# Side-chain swaps in a nanobody against a Paenibacillus STAS/SEC14 domain-containing protein

Target, a STAS/SEC14 domain-containing protein from Paenibacillus: MSAYTINYDEQRNLIIVVAERLDENAAAAYIKDFEEILKKVKPGFSGITDVRKAKSVLSQEVVALLSPTMQLAINRGLRMDKKWVYLSDSPIFTMQLNRMFRNQVEYKETYEEAYTYFVS

Starting binder, a 122-residue nanobody (VHH): QVQLQESGGGSVQPGGSLTLSCAASGYTLIIKLMGWFRQAPGKENEGVAAITLSTGTATYADSVKGRFTISRDNAKDTVYLRMNSLKPEDTAIYYCASLARDPRTGDYYQYWGQGTQVTVSS

In silico complex, binder last:
């Protein structure tokens, strides 16, 4: 069973995903939720996925199923000069995330570090 | 390029202690994280302990919490893994690993040591 939320911070023009678990069975629902949140964004928006409560990284299968959400975000004006940020306060988990995503995303430990990254 | 050199492995009896060290050298990148992964015969590689060099934030696998301590010496670009109350289940090759960032491009790179054997047996 999946446990996630997707919210939009209008003041920062920022999508915030909080994910504890997201499996293959929930991918279609997640995509629909993501499409709905994209209706609210302004061009140049940023994204954070907070995985500090996750026990494991997403499987390659789930990542492949969710890949259309990145193109949807790009089509709606995702900023091109900064990367989507993954938040983890576990150095072990961050190294595991880097094996999965390499340089497709940015890695930070706190919301404050992510906010600093976006304005720098 | 980051080069990692492990030391401190060896054989001990159950209940014994060992300290592993890993020195980083030869780089123009910013090392963000360093840590230890291990691989026992017939098992997959697993994370043991890791530390964020700028903050000292440390994380441990559940199986080693309370027994192992990771620490850093940023002046020497070295991390240590103090392993106490060792069990036969801790027997493995221990690999030092680092995550470094190129400040010019923002790209991340992982570097791995050659591994050091830790054996816990009576």
């Amino acid at each position: 069973m999946s446990a996630y939320t997707i919210n939009y911070d209008e003041q920062r023009n920022l999508i915030i995903v909080v994910a504890e678990r997201l499996d293959e069975n929930a991918a279609a629902a997640y995509i629909k939720d993501f499409e709905e949140i994209l209706k609210k964004v302004k061009p140049g928006f940023s994204g954070i996925t907070d995985v500090r409560k996750a026990k494991s990284v997403l499987s390659q299968e789930v990542v492949a199923l969710l890949s259309p959400t990145m193109q949807l975000a790009i089509n709606r004006g995702l900023r091109m000069d900064k990367k989507w940020v993954y938040l983890s306060d576990s150095p072990i988990f961050t190294m595991q995330l880097n094996r999965m995503f390499r340089n497709q995303v940015e890695y930070k430990e706190t919301y404050e570090e992510a906010y600093t990254y976006f304005v720098s | 390029q980051v080069q990692l050199q492990e030391s401190g492995g060896g054989s001990v009896q159950p209940g014994g202690s060992l300290t592993l060290s890993c020195a980083a050298s030869g780089y123009t990148l910013i090392i963000k994280l360093m840590g230890w992964f291990r691989q026992a015969p017939g098992k997959e590689n697993e994370g043991v302990a890791a530390i964020t060099l700028s903050t000292g934030t440390a994380t441990y696998a559940d199986s080693v919490k309370g027994r192992f301590t990771i620490s850093r010496d940023n002046a020497k670009d070295t991390v240590y893994l103090r392993m106490n109350s060792l069990k036969p289940e801790d027997t493995a090759i221990y690999y030092c690993a680092s995550l470094a960032r190129d400040p010019r491009t923002g790209d991340y790179y992982q570097y791995w040591g050659q591994g050091t054997q830790v054996t816990v047996s009576s």

The site on the target centres on a helix bearing Pro91, Ile92, Thr94, Met95, Asn98 and Arg99, flanked by loop residues such as Lys83 and Asn103 and by a strand carrying Glu106 and Tyr107. The nanobody meets it with all three CDR loops and part of its framework. Numbering is sequential along each chain and follows no antibody scheme.

All structures and outcomes here are model predictions, and none comes from an experiment. Each variant is built from and compared with the parent sequence, meaning the best design up to that point.

## Ser98Lys

Note on Ser98Lys: predicted binding goes down. The binder's Ser98, in CDR3, only grazes target Met95, and the long, charged lysine does no more. Binder Phe37 gains packing against target Gln96, so the contacts do not explain the decline. The swap is dropped.

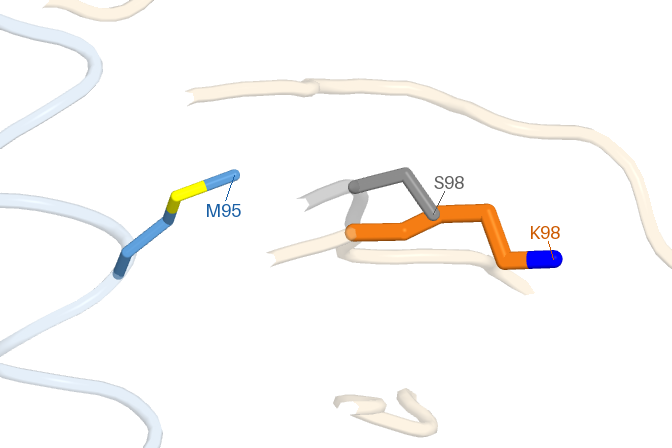
Ser98Lys beside target Met95, with the old side chain in gray, the new one in orange and target residues in blue. Dashes in these pictures mark polar contacts in a single prediction; the text follows the consensus of the predictions, so the two can differ.

## Ser98Tyr

The Ser98Tyr variant is predicted to underperform the parent sequence. Tyrosine also just brushes target Met95, and binder Phe37 again reaches Gln96. In CDR2, Thr52 loses its hydrogen bond to target Glu109 and Thr59 its packing on target Ser90. Since neither lysine nor tyrosine improves the contact here, the position probably suits a small residue, and serine stays.

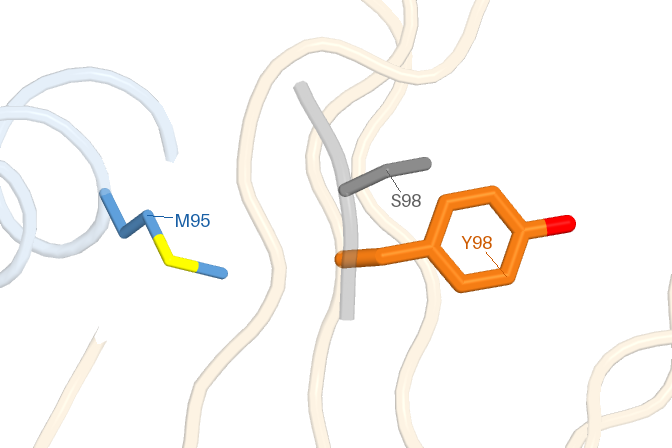
Ser98Tyr with target Met95.

## Leu99Pro

From what the model says, Leu99Pro likely diminishes binding sharply. Leu99 in the binder's CDR3 packs against target Asn98, whereas the proline variant has no reliable bound structure. Proline shortens the side chain's reach and restricts the backbone, either of which could unsettle the loop. Leucine is retained.

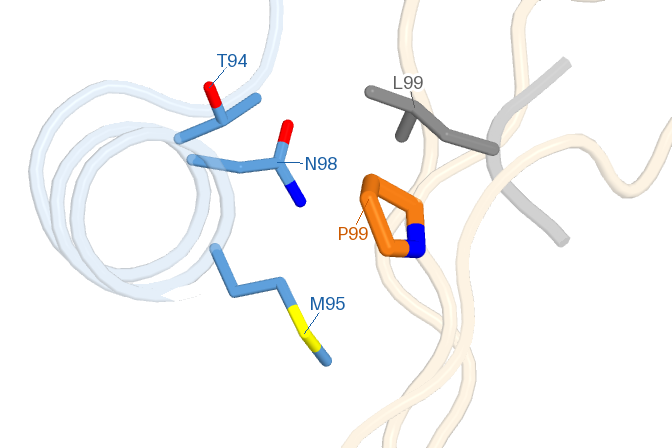
Leu99Pro with target Thr94, Met95 and Asn98.

## Asp107Asn

The Asp107Asn change seems to hurt predicted binding severely. The binder's Asp107, in CDR3, forms a salt bridge with target Lys83 and rests against Asn103. With asparagine, the model cannot place the binder with confidence. The two side chains are nearly the same size and shape, which points to the negative charge as the feature that matters. Aspartate remains.

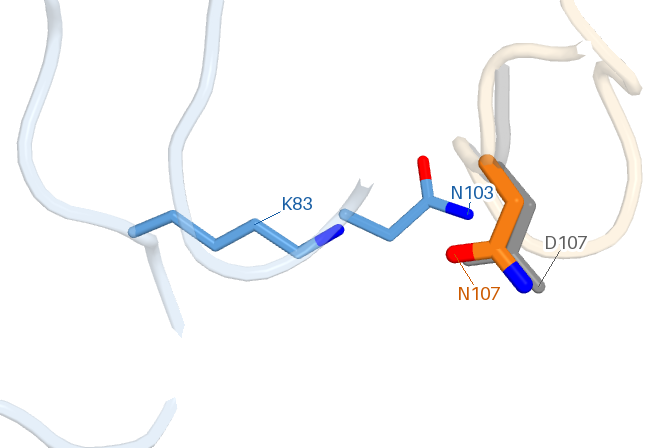
Asp107Asn, overlaid on the parent's pose, with target Lys83 and Asn103.

## Leu99Ile and Gly106Ile

Relative to the parent sequence, Leu99Ile with Gly106Ile makes the nanobody a far poorer predicted binder. In the parent's CDR3, Leu99 lies against target Asn98, and Gly106 skims target Lys83, Asn103 and Glu106. The variant yields no dependable complex. Isoleucine branches close to the backbone, so it might fit poorly in place of leucine or stiffen the loop in place of glycine. The effects cannot be separated, and both swaps are discarded.

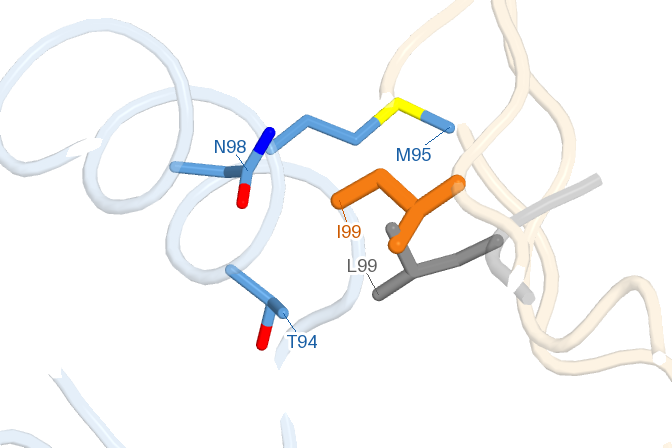
Leu99Ile with target Thr94, Met95 and Asn98.

## Ala50Val and Tyr108Lys

Note on Ala50Val with Tyr108Lys: predicted binding falls steeply. The binder's Ala50, in CDR2, sits against target Pro91 and Ile92. Its Tyr108, in CDR3, makes a backbone hydrogen bond to target Asn103, hydrogen-bonds to Glu106, and packs on Glu106 and target Tyr107. No trustworthy pose emerges for the variant. Valine may crowd the helix, or lysine may be a poor substitute for a flat ring, despite the acidic neighbour. Neither is kept.

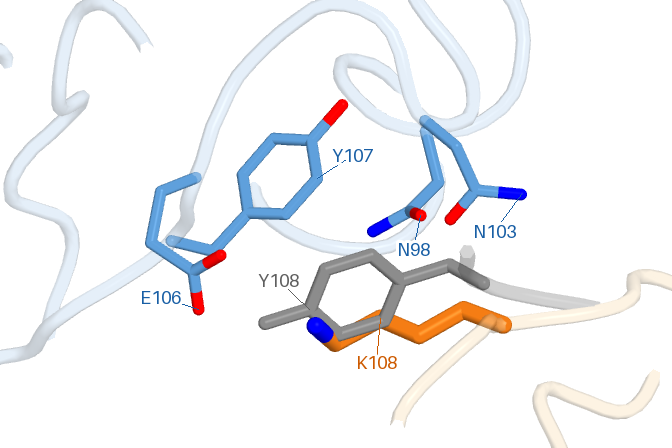
Tyr108Lys with target Asn98, Asn103, Glu106 and Tyr107.

## Ile51Asp and Tyr108Thr

The variant with Ile51Asp and Tyr108Thr is predicted to underperform the parent sequence by a wide margin. Binder Ile51, in CDR2, has only marginal contact with target Pro91, and the variant's binding mode is unresolved. Threonine keeps a hydroxyl at position 108 but lacks the ring and reach that tyrosine offers the target strand. Position 51 usually faces a nanobody's core, so a charge there could also be responsible. The parent stands.

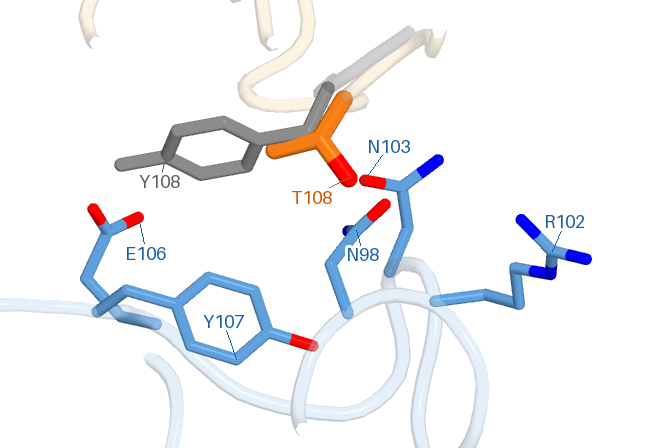
Tyr108Thr, overlaid on the parent's pose, with target Asn98, Arg102, Asn103, Glu106 and Tyr107.

## Leu33Gly and Tyr108Glu

From what the model says, Leu33Gly with Tyr108Glu likely weakens binding greatly. Leu33, in the binder's CDR1, covers target Pro91, Thr94 and Met95, and glycine has no side chain to do so. Glutamate at 108 trades the ring for an acid that could repel target Glu106. Either might explain why the model finds no convincing arrangement, and both are dropped.

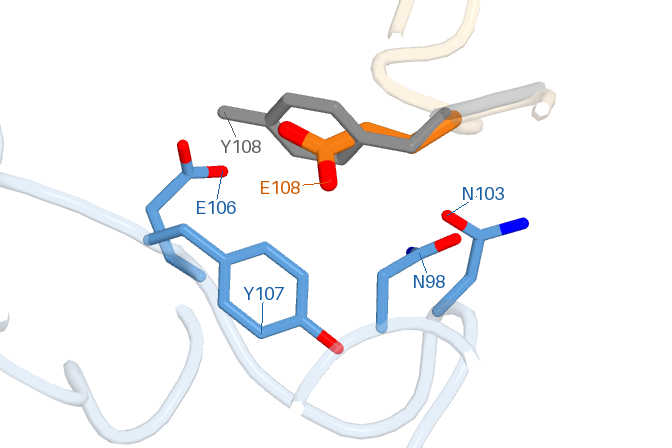
Tyr108Glu, overlaid on the parent's pose, with target Asn98, Asn103, Glu106 and Tyr107.

## Thr52Ser and Thr57Arg

The Thr52Ser and Thr57Arg changes together seem to help predicted binding. Both lie in CDR2. Serine preserves the hydrogen bond from position 52 to target Glu109. Thr57 hardly reaches target Asp89 and Pro91, while the longer arginine packs against Asp89, bringing a positive charge to an acidic residue.

Elsewhere, binder Thr55 gains a hydrogen bond to Glu109 and Tyr108 gains one to the backbone of target Tyr107, while Trp112 loses its packing on target Arg99. Arginine is a plausible source of the improvement, but neither swap is tested alone. Both enter the parent sequence.

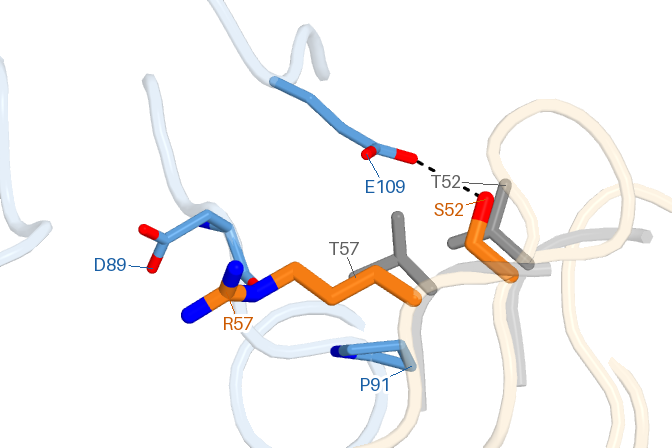
Thr57Arg and Thr52Ser with target Asp89, Pro91 and Glu109.

## Arg57Leu and Tyr108Leu

Relative to the new parent sequence, Arg57Leu with Tyr108Leu makes the nanobody a poorer predicted binder. Leu57 packs on target Pro91 in place of Asp89. Leu108 keeps the backbone hydrogen bond to Asn103 and the packing on target Tyr107, but gives up the contacts with Glu106 and the bond to the Tyr107 backbone.

Binder Ser52 and Thr55 also let go of Glu109. New contacts from binder Leu33, Phe37 and Asn45 to the target helix evidently do not compensate. The pattern suggests that the acidic flanks of the site prefer polar partners, though the blame cannot be divided. Arg57 and Tyr108 stay.

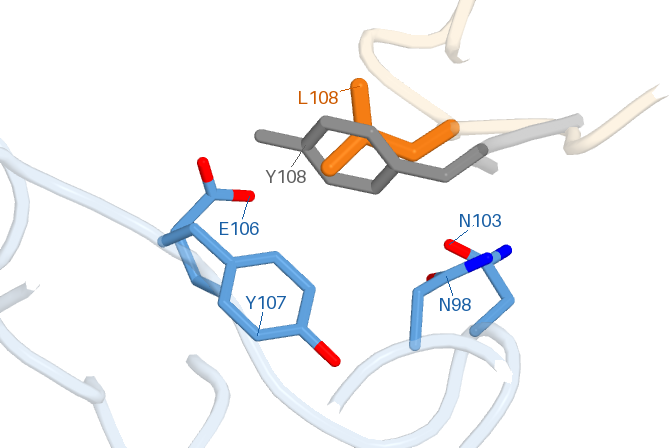
Tyr108Leu with target Asn98, Asn103, Glu106 and Tyr107.

## Gln110Phe

Note on Gln110Phe: predicted binding goes up. Gln110, in the binder's CDR3, hydrogen-bonds to target Asn98 and the backbone of Met95. Phenylalanine gives up those bonds and packs against Met95 and Arg99. An aromatic ring suits both methionine and the long side chain of arginine, and this packing probably outweighs the lost bonds.

The wider interface also shifts. Binder Leu33 packs on Met95, Asn45 hydrogen-bonds to Arg99, and Thr59 bonds to the backbone of Ile92. The Ser52 and Thr55 bonds to Glu109 disappear, as does the salt bridge from binder Arg101 to Glu106. Phe110 joins the parent sequence.

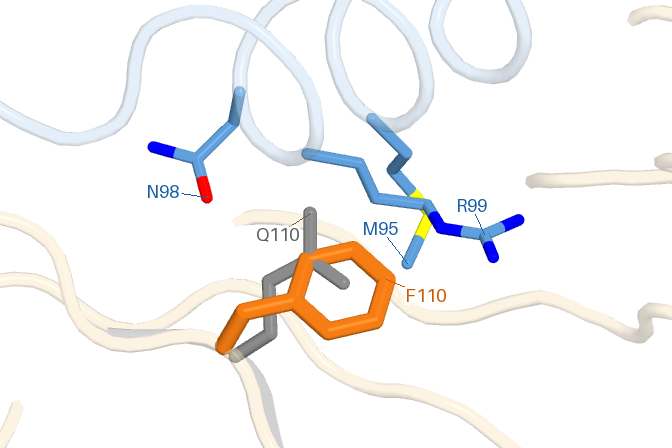
Gln110Phe with target Met95, Asn98 and Arg99.

## Phe110Val

The Phe110Val variant is predicted to fall far short of the parent sequence. Where phenylalanine spans target Met95 and Arg99, valine leaves the model without a credible complex. Hydrophobicity alone appears insufficient: valine probably lacks the reach for either the ring's packing or glutamine's hydrogen bonds. Phenylalanine is retained.

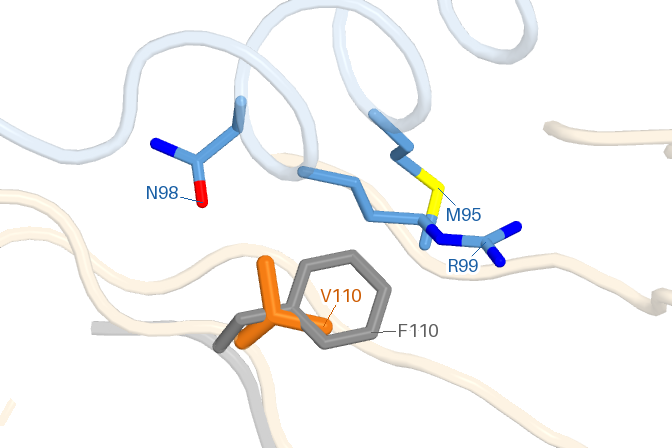
Phe110Val with target Met95, Asn98 and Arg99.

## Leu33Ile and Ala50Val

From what the model says, Leu33Ile with Ala50Val likely reduces binding drastically. Binder Leu33 and Ala50 both rest on target Pro91, with Leu33 extending to Thr94 and Met95 and Ala50 to Ile92. The variant's placement is uncertain. Both swaps stay nonpolar but add branching near the backbone, which suggests a tight steric fit. Ala50Val now appears in two much weaker variants, but never alone. Neither swap is adopted.

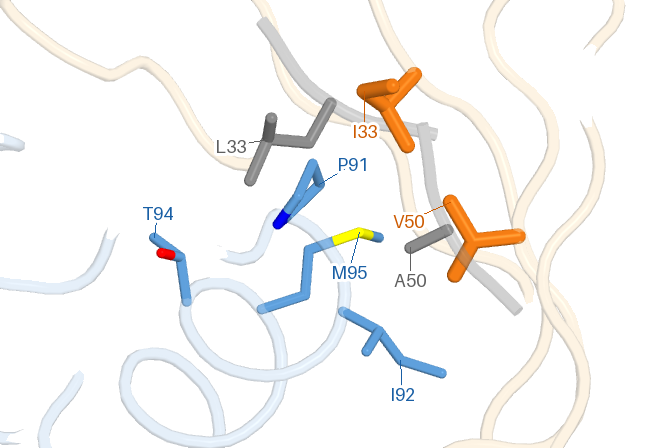
Leu33Ile and Ala50Val with target Pro91, Ile92, Thr94 and Met95.

## Leu99Asn

The Leu99Asn change seems to hurt predicted binding badly. Asparagine packs on target Asn98 just as leucine does, so the contacts do not account for the drop. Taken with the proline and isoleucine variants, the result suggests that both leucine's shape and its nonpolar character matter, perhaps in supporting CDR3. Leucine stays.

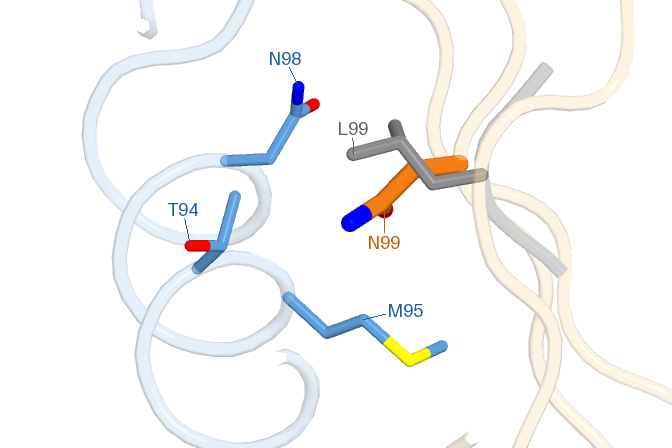
Leu99Asn with target Thr94, Met95 and Asn98.

## Thr59Asn and Ser98Lys

Relative to the parent sequence, Thr59Asn with Ser98Lys makes the nanobody a weaker predicted binder. Asn59, in CDR2, keeps threonine's hydrogen bonds and packing with target Ser90 and Ile92 but no longer packs on Pro91. Binder Arg57 loses a hydrogen bond to the backbone of target Asp89, and Lys98 again only grazes Met95. Because Ser98Lys alone is unfavorable in the starting design, the decline cannot be assigned to Asn59. Both are dropped.

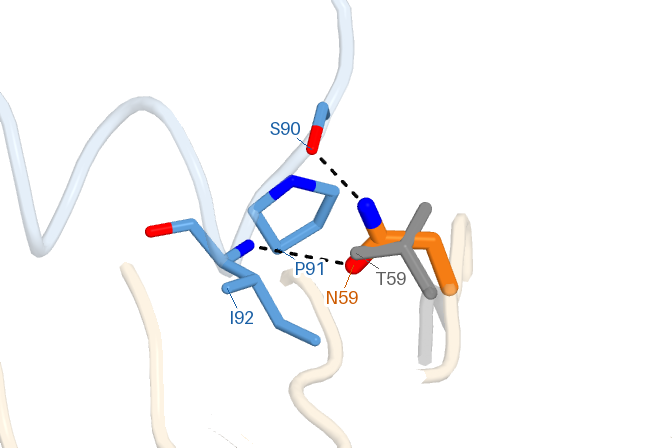
Thr59Asn with target Ser90, Pro91 and Ile92.

## The resulting design

The best design overall carries Thr52Ser, Thr57Arg and Gln110Phe. It is predicted to bind far better than the starting nanobody, with moderate confidence in the modelled interface.

Final sequence: QVQLQESGGGSVQPGGSLTLSCAASGYTLIIKLMGWFRQAPGKENEGVAAISLSTGRATYADSVKGRFTISRDNAKDTVYLRMNSLKPEDTAIYYCASLARDPRTGDYYFYWGQGTQVTVSS

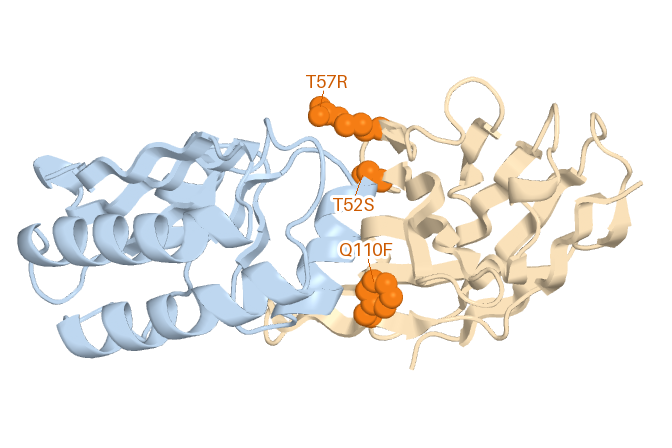
The whole final complex, with the target in pale blue, the binder in pale orange and side chains that differ from the start as orange spheres.

## What this target wants from a binder

The predictions favor close-fitting, mostly nonpolar cover for the target helix. Binder Leu33 and a small Ala50 meet at Pro91, Leu99 lies against Asn98, and an aromatic ring at 110 spans Met95 and Arg99, supported by framework Phe37, Asn45 and Trp112.

Around the helix, they favor matched charges and hydrogen bonds. Binder Asp107 pairs with target Lys83, and Arg57 forms a salt bridge with Asp89 in the final model. Thr59 bonds to Ser90 and the Ile92 backbone, while Tyr108 offers a ring and a hydroxyl to the strand at Glu106 and Tyr107. The Glu109 hydrogen bonds and the Arg101 salt bridge appear dispensable, and Arg101 ends up near the like-charged target Lys108.

The predictions disfavor neutralizing binder Asp107, replacing Leu99, shrinking Phe110 to valine and enlarging Ser98. Changes to Leu33, Ala50 and Tyr108 also fare poorly, although that evidence comes only from paired swaps.